The target is the phage gp6-like head-tail connector protein from an unclassified Aureimonas.

Target sequence: MAPSVADLKAQLTIEHDEDDALLAGKITAATGYMLDYTGRDEIPKGERAASAYREAILLTAAHLYTHRGDGSEIVDIPATARRLVAAYYDWPI

Starting nanobody (VHH), numbered sequentially along the chain: QVQLQESGGGLVQPGGSLRLSCAASGDIFDDDTVGWYRQAPGHQRELVAVKYRRGSTSYTESVKGRFTISRDNARKMVYLQMNSLKPEDTAVYYCNAGSYRYRGGRIRFNDYWGQGTQVTVSS

Here is the predicted structure of the unmutated complex.
Amino acid sequence: MAPSVADLKAQLTIEHDEDDALLAGKITAATGYMLDYTGRDEIPKGERAASAYREAILLTAAHLYTHRGDGSEIVDIPATARRLVAAYYDWPI
Amino acid sequence: QVQLQESGGGLVQPGGSLRLSCAASGDIFDDDTVGWYRQAPGHQRELVAVKYRRGSTSYTESVKGRFTISRDNARKMVYLQMNSLKPEDTAVYYCNAGSYRYRGGRIRFNDYWGQGTQVTVSS
Repeated sequence: MAPSVADLKAQLTIEHDEDDALLAGKITAATGYMLDYTGRDEIPKGERAASAYREAILLTAAHLYTHRGDGSEIVDIPATARRLVAAYYDWPI
Repeated sequence: QVQLQESGGGLVQPGGSLRLSCAASGDIFDDDTVGWYRQAPGHQRELVAVKYRRGSTSYTESVKGRFTISRDNARKMVYLQMNSLKPEDTAVYYCNAGSYRYRGGRIRFNDYWGQGTQVTVSS
């Protein structure tokens, strides 16, 4: 399961609700990116895999949030986020 | 630019069904992760359902087995079929698309939202 808005707010120490839509959007985008990066259709089952993806998604979404523009962002994805899920890369062959 | 417009909300009795629609316009839709979120008064906006680029779906636990997300890329539509509705499902429902694109060796992330459609489940 992808992380919640509450999880991301805890990561960012946000205590208000004014950015819930922005935060949710960043989670959706970060989740899609991490799945595509690893070649997967869904977050793999299992506690270890789910935790790795959850942290990678949170790091990416937090990064996107702190570097946000007017609805379009050009960013480098943190290498630490990619490393968390690297072991789950699904090679096509 | 991508614009999203929801429709299909309304008042329904417990146990009833609704189908929400989201019309997308703009350059890119097939590449986006699409989803439905909902927000009740005094609550955080929560994910309801998501459909990823590669076709898999995920649902929040409280709606599994009752709600189904689907998309029609030819018509640029996203749907949420909601069955066995409960008063707890009362909320404003928002369509969302999250995308990324490579541009100039960098990654551009975008997220798009509709204006929302009210769903009320009440006797």

All structures and binding effects described here are computed predictions, not measurements.

Trial 1 is R108G in the binder's CDR3, where the arginine rests against target I74. The variant ranks worse, so the starting design remains the current lead. It has no reliable modelled position on the target, but glycine removes the side chain and may also make the loop too flexible.

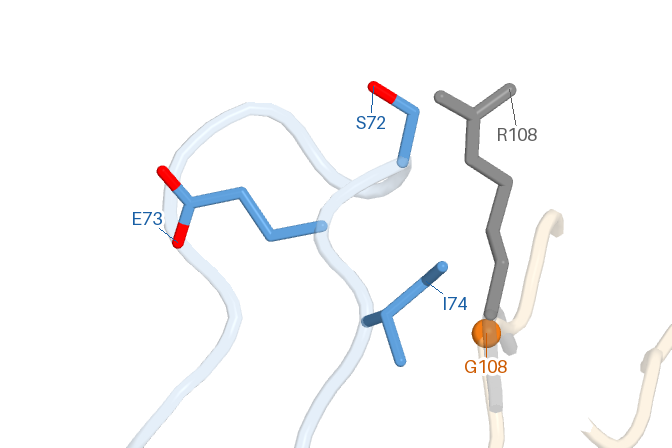
R108G beside target S72, E73 and I74, with the old side chain in gray, the new one in orange and target residues in blue. In every panel, a dashed line is a polar contact in that particular model; only those that persist from model to model count as bonds in the text.

Trial 2 makes the CDR3 edit Y100L. This tyrosine lies against target Y33 and D36 and hydrogen bonds to the latter. Leucine is predicted to bind far worse, and its contacts are uncertain. Losing both the flat ring and the hydrogen-bonding hydroxyl is a plausible cause.

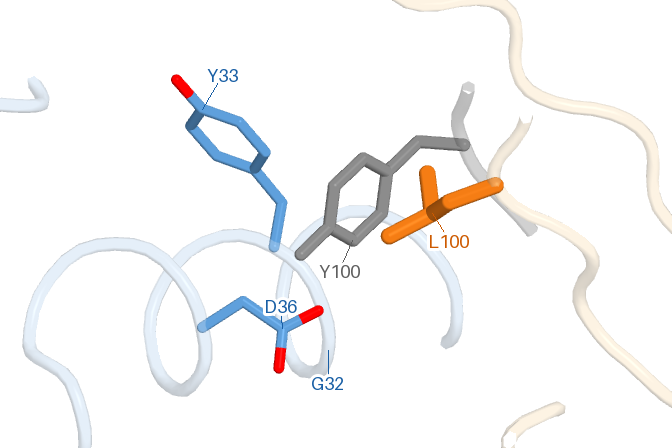
Y100L with target G32, Y33 and D36.

Trial 3 pairs S56H in CDR2 with G98S in CDR3. Binder S56 touches target D41 and hydrogen bonds to its backbone, while binder G98 only grazes target T28 and A29. Together the edits are predicted to diminish binding. No dependable complex emerges; either larger residue might crowd its surroundings, but their effects cannot be separated.

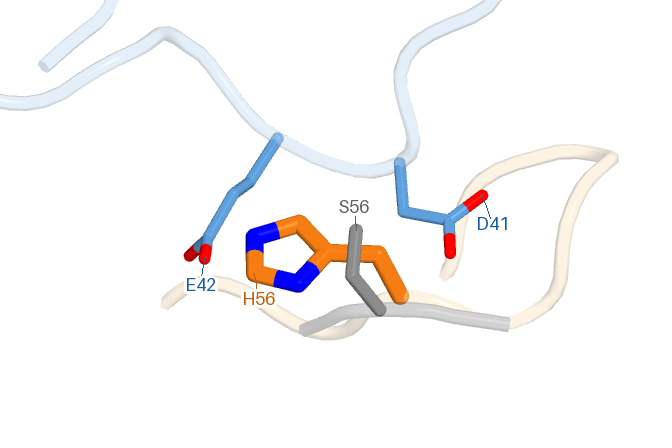
S56H next to target D41 and E42.

Trial 4 combines Y52V and Y102L. In CDR2, Y52 leans on target helix residues T31 and L35, while Y102 in CDR3 just brushes target Y33. This variant is expected to be a much weaker binder and cannot be placed with confidence. Valine may be too short to cover the helix, though the leucine could also contribute.

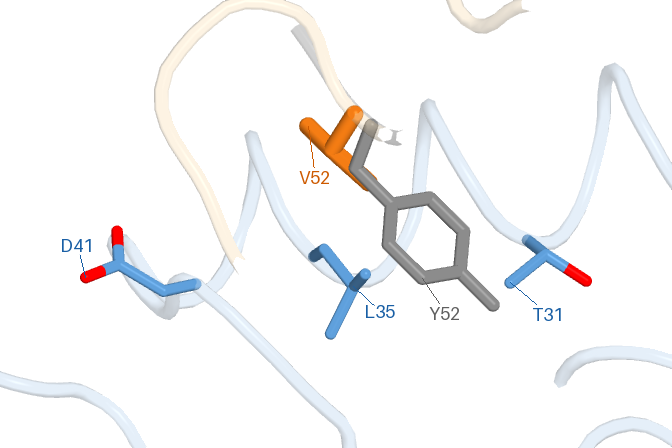
Y52V laid onto the earlier design's pose, near target T31, L35 and D41.

Trial 5 tries T33I in CDR1, where threonine contacts target T28. The edit is predicted to be deleterious. The new geometry is unresolved, but a larger, wholly nonpolar side chain may be a poorer neighbour for the target's small, polar threonine.

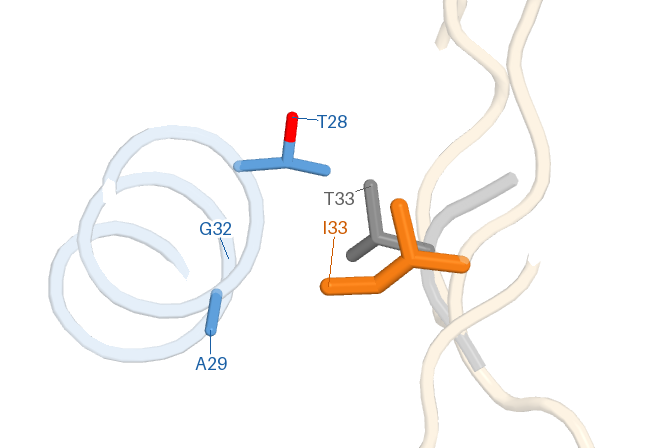
T33I with target T28, A29 and G32.

Trial 6 changes two CDR3 aromatics through Y100I and F109L. Binder Y100 meets target Y33 and D36. Binder F109 sits in a hydrophobic patch formed by target A29, Y33, L64, V75 and I77, and its backbone hydrogen bonds to that of target E73. The pair ranks worse and gives no trustworthy placement. Aliphatic side chains may cover these surfaces less well than rings, although neither edit is tested alone.

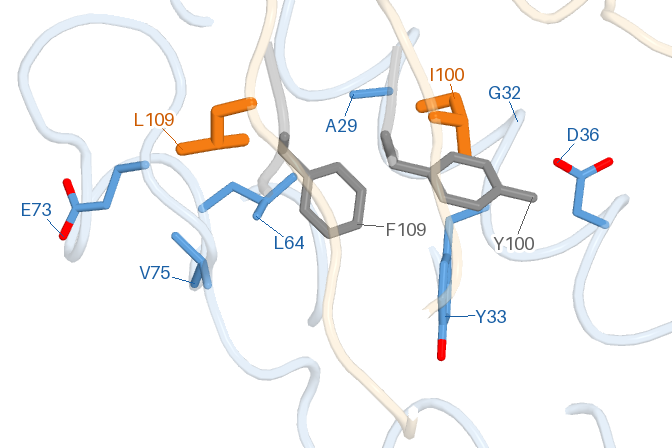
Y100I and F109L among target A29, Y33, D36, L64, E73 and V75.

Trial 7 is R53N, at a CDR2 arginine that forms a salt bridge with target D36. Predicted binding diminishes sharply. Where the asparagine would sit is unclear, but it is short and uncharged, so loss of the charge pairing is the likely problem.

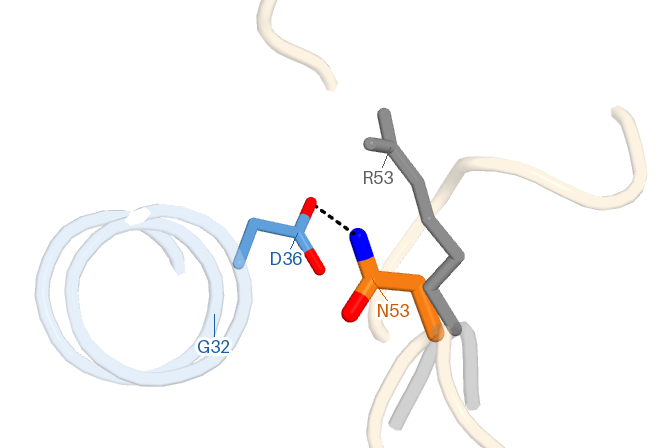
R53N near target G32 and D36.

Trial 8 makes Y52F, removing only the hydroxyl from the binder ring that meets target T31 and L35. The variant is predicted to bind far worse, with no well-defined complex. This suggests the hydroxyl matters, although the lead's contacts show no hydrogen bond that explains why.

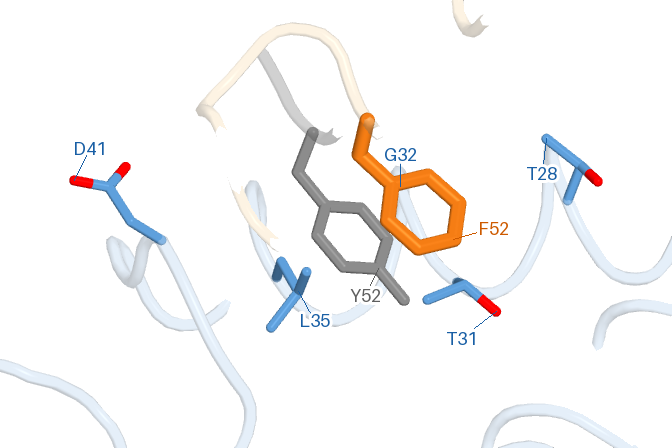
Y52F with target T28, T31, G32, L35 and D41.

Trial 9 introduces S99D in CDR3, where serine makes only glancing contact with target A29. The edit is predicted to boost binding greatly, and this variant becomes the current lead.

Binder D99 itself has no steady contact with the target, but the nanobody shifts. In its framework, Y37 now meets target A21, Q44 meets target E18 and L47 meets target A24. Binder T33 leaves target T28, and binder Y37 gives up its contact and hydrogen bond with target A24. The aspartate may act indirectly, by favoring a different CDR3 shape or docking angle. Because of this shift, contacts seen in the starting design may no longer apply.

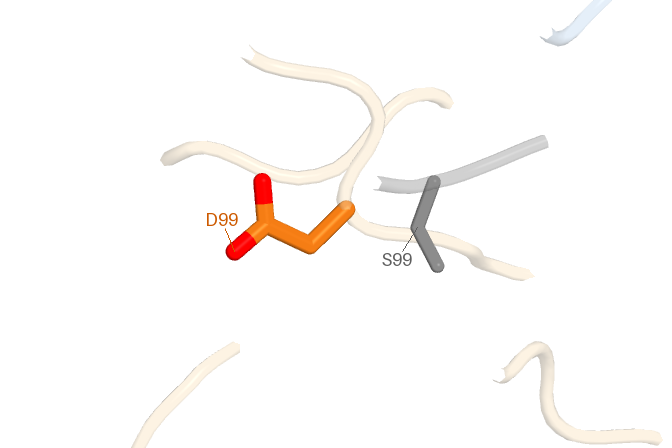
S99D, with no target residue close enough to be drawn.

Trial 10 tests R54K on the S99D lead. Here the CDR2 arginine forms a salt bridge with target D36 and lies along target loop residues G39, R40 and D41. The edit is predicted to be roughly neutral and is not carried forward. Lysine keeps only the contact with target D41, which suggests that this salt bridge is dispensable, at least while a positive charge remains nearby.

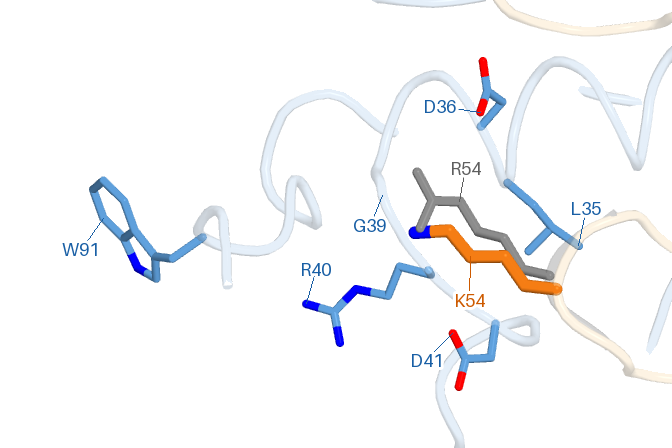
R54K beside target D36, G39, R40 and D41.

Trial 11 brings together Y102R and G105Y in CDR3. In the current lead, Y102 nestles against target Y33, D36, Y37 and R82, with a backbone hydrogen bond to D36. Binder G105 bonds backbone to backbone with target I77. The combination ranks far worse, and its binding mode is uncertain. Arginine might be repelled by target R82, and tyrosine might not fit in place of glycine; either could be responsible.

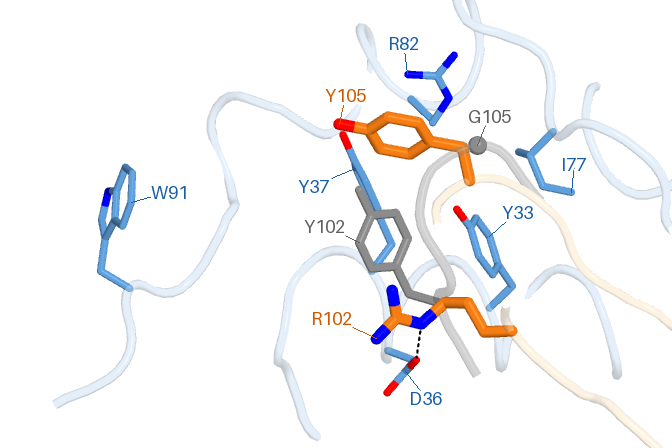
Y102R and G105Y with target Y33, D36, Y37, I77 and R82.

Trial 12 pairs G105H with I107V. Binder G105 supplies the backbone bond to target I77. Binder I107 bonds to the backbone of target V75 and now fills the patch of target A29, Y33, L64, V75 and I77 that binder F109 occupies in the starting design. The variant is expected to be a much weaker binder. Without a reliable model of the complex, a strained loop and an underfilled patch are both possible explanations.

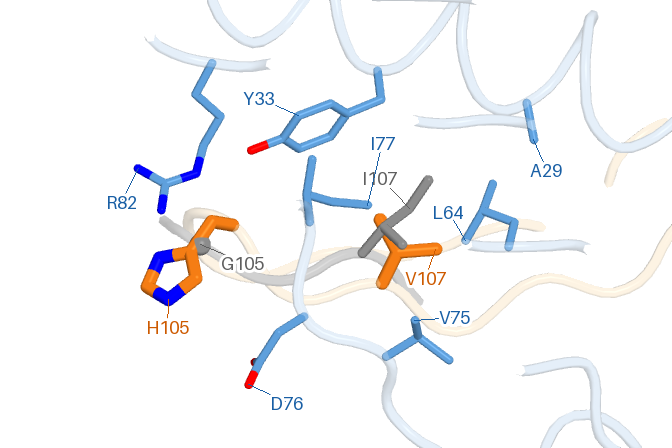
G105H and I107V among target A29, Y33, L64, V75 and I77.

Trial 13 pairs R106T with I107L. In CDR3, R106 lies against target I74 and D76, and I107 occupies the hydrophobic patch just described. This variant is predicted to bind better and becomes the current lead, carrying both edits along with S99D.

Threonine keeps the contacts with target I74 and D76. Leucine touches target A29, Y33, L64 and I77 and preserves the backbone bond to V75. Elsewhere, binder Y37 gains a hydrogen bond to the backbone of target G25 and binder R108 gains contact with target E73, while binder G104 loses a backbone hydrogen bond to target Y33. Threonine may favor the extended backbone that pairs with the target strand, or leucine may suit the patch better. The credit belongs to the pair.

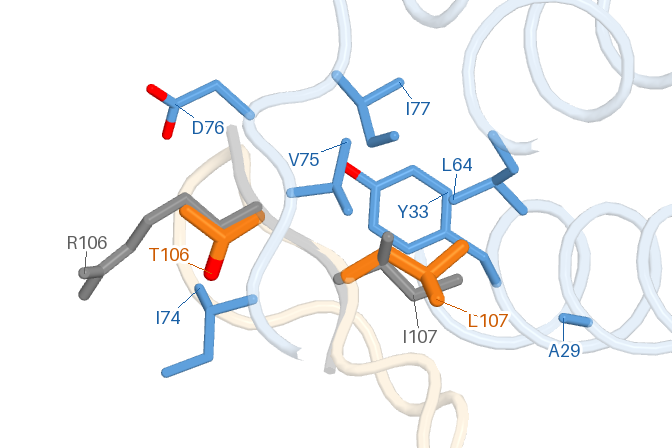
R106T and I107L with target A29, Y33, L64 and I74 through I77.

Trial 14 is V50Y, at a CDR2 valine that sits against target T28. The edit is predicted to be strongly deleterious. No convincing placement results, perhaps because there is too little room for a tyrosine ring so close to the helix.

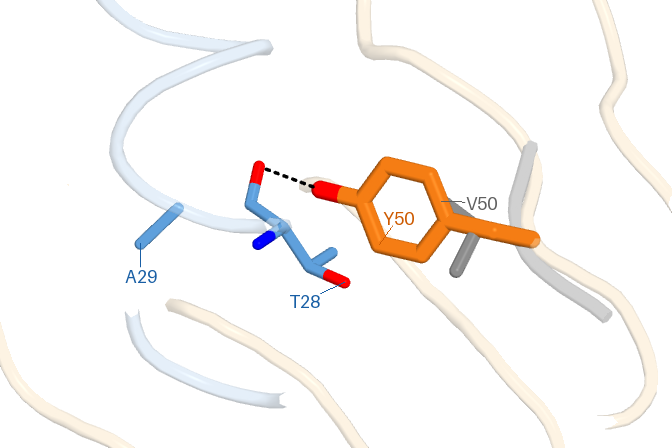
V50Y next to target T28 and A29.

Trial 15 tries Y52W. In the current lead, this tyrosine spreads across target T28, T31, G32 and L35. Tryptophan ranks far worse and leaves the contacts undetermined. Its bulk may be a problem, but since phenylalanine also fares badly, the site seems to favor tyrosine's particular combination of shape and polarity.

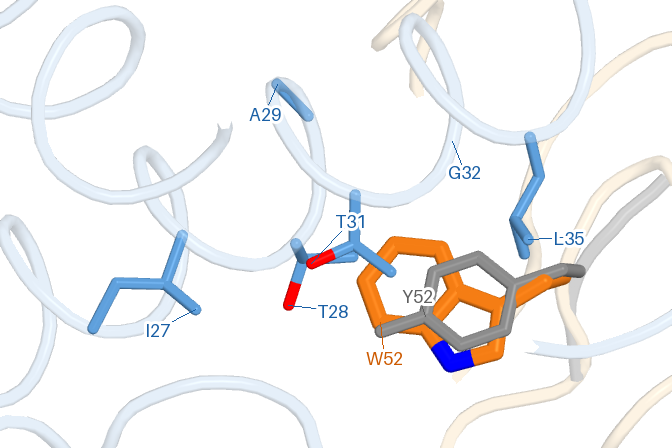
Y52W laid onto the earlier design's pose, with target T28, T31, G32 and L35.

Trial 16 combines Y52F, on that same stretch of target helix, with R103L, at a CDR3 arginine that hardly reaches target Y33. The pair is predicted to diminish binding greatly, and the complex is poorly defined. Y52F is the likelier cause given trial 8, although that trial precedes the shift and R103L is not tested alone.

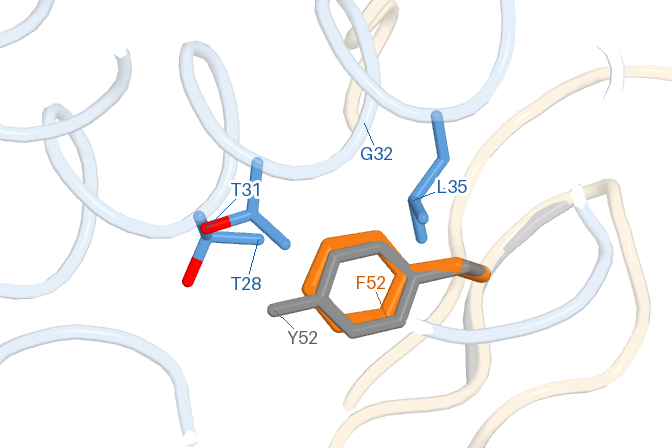
Y52F superimposed on the earlier design's pose, beside target T28, T31, G32 and L35.

Trial 17 makes G105S by itself, at the binder glycine whose backbone bonds to target I77. The variant is expected to be a far weaker binder and has no dependable position on the target. Since even a small side chain is costly, the loop may rely on backbone angles or a close approach that only glycine allows. That would also fit trials 11 and 12.

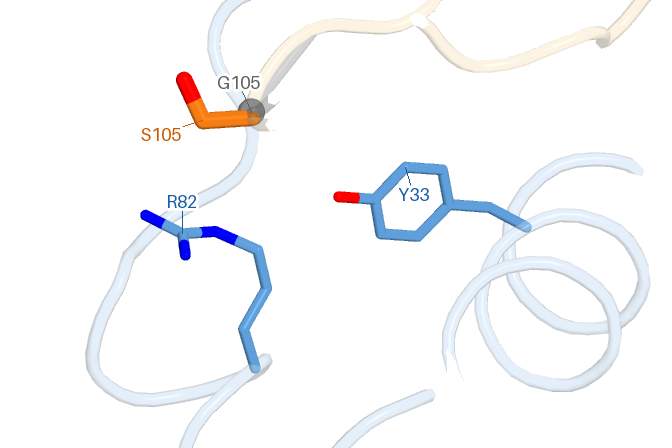
G105S near target Y33 and R82.

Trial 18 combines Y102F with G105S. Binder Y102 touches target Y33, D36, Y37 and R82, and binder G105 pairs with the backbone of target I77. The variant ranks far worse than the current lead.

Phenylalanine loses the contact with target R82 but keeps the others, and serine retains the backbone bond. Binder R53 even gains contact with target D36, while binder R54 adds a hydrogen bond to the backbone of target G39 and a salt bridge with target D41. These contacts do little to explain the drop. G105S alone could account for it, perhaps through loop strain that leaves the hydrogen bond intact.

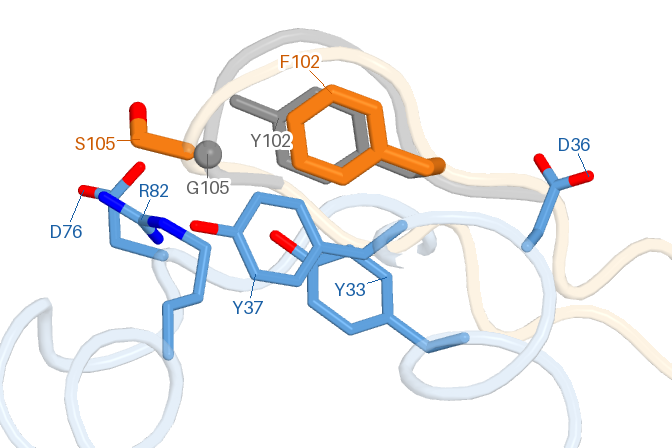
Y102F and G105S with target Y33, D36, Y37, D76 and R82.

Trial 19 is R108H, at a CDR3 arginine that now lies against target E73 and forms a salt bridge with it. Histidine is predicted to bind worse, so the lead is unchanged. It touches target I74 instead, and hydrogen bonds disappear between binder N110 and target E73 and between binder Y37 and target G25. A shorter, mostly neutral side chain probably cannot hold the glutamate as arginine does.

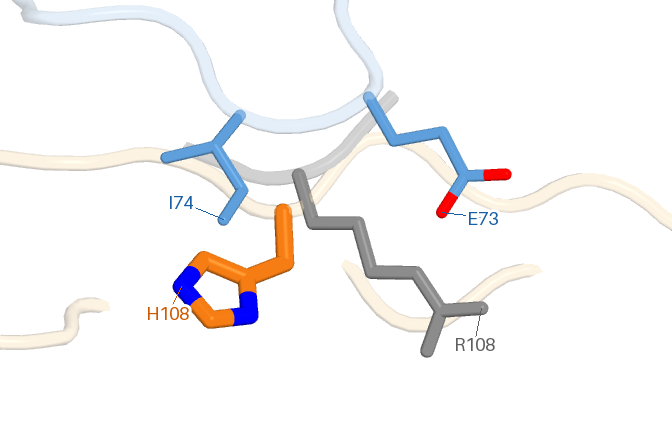
R108H beside target E73 and I74.

The best design overall is the one from trial 13, carrying S99D, R106T and I107L. It ranks far better than the starting nanobody, and its interface is predicted with confidence.

Final sequence: QVQLQESGGGLVQPGGSLRLSCAASGDIFDDDTVGWYRQAPGHQRELVAVKYRRGSTSYTESVKGRFTISRDNARKMVYLQMNSLKPEDTAVYYCNAGDYRYRGGTLRFNDYWGQGTQVTVSS

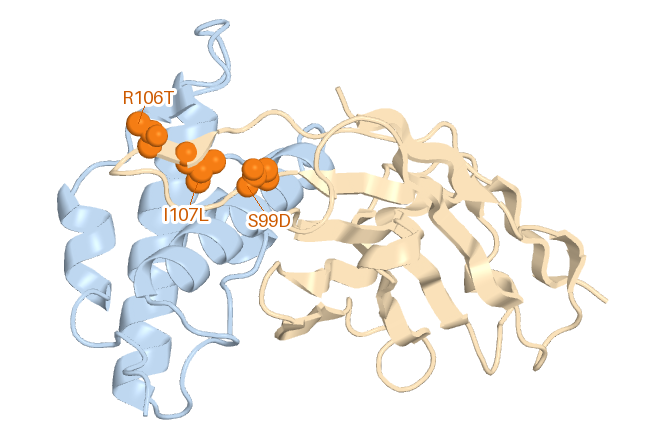
The whole final complex, with the target in pale blue, the binder in pale orange and the side chains changed by S99D, R106T and I107L as orange spheres.

Against this target, the predictions favor a CDR3 that runs alongside target residues 73 to 77, with binder G105, L107 and F109 making backbone hydrogen bonds to target I77, V75 and E73, respectively. They favor glycine at binder position 105, and threonine at 106 together with a leucine at 107 that fills the patch of target A29, Y33, L64 and I77. Binder R108 supplies a long, positive side chain for target E73, supported by binder N110. Aromatic rings at binder positions 100, 102 and 109 cover the target helix, and aspartate at 99 is strongly favored despite having no steady contact of its own.

In CDR2, the predictions favor a compact valine at 50 against target T28, tyrosine specifically at 52 across the helix, and arginine at 53 for target D36. Binder position 54 accepts either arginine or lysine. Framework residues Y37, Q44, R45 and L47 extend the interface over target E18, A21, A24 and G25, though no trial edits them.

The predictions argue against adding a side chain at binder position 105, putting a bulky ring at 50, replacing Y52 even with another aromatic, trading the ring at 100 for an aliphatic group, or removing the positive charge at 53 or 108. The evidence for positions 53 and 100 comes from before the shift, so it applies less certainly to the final design.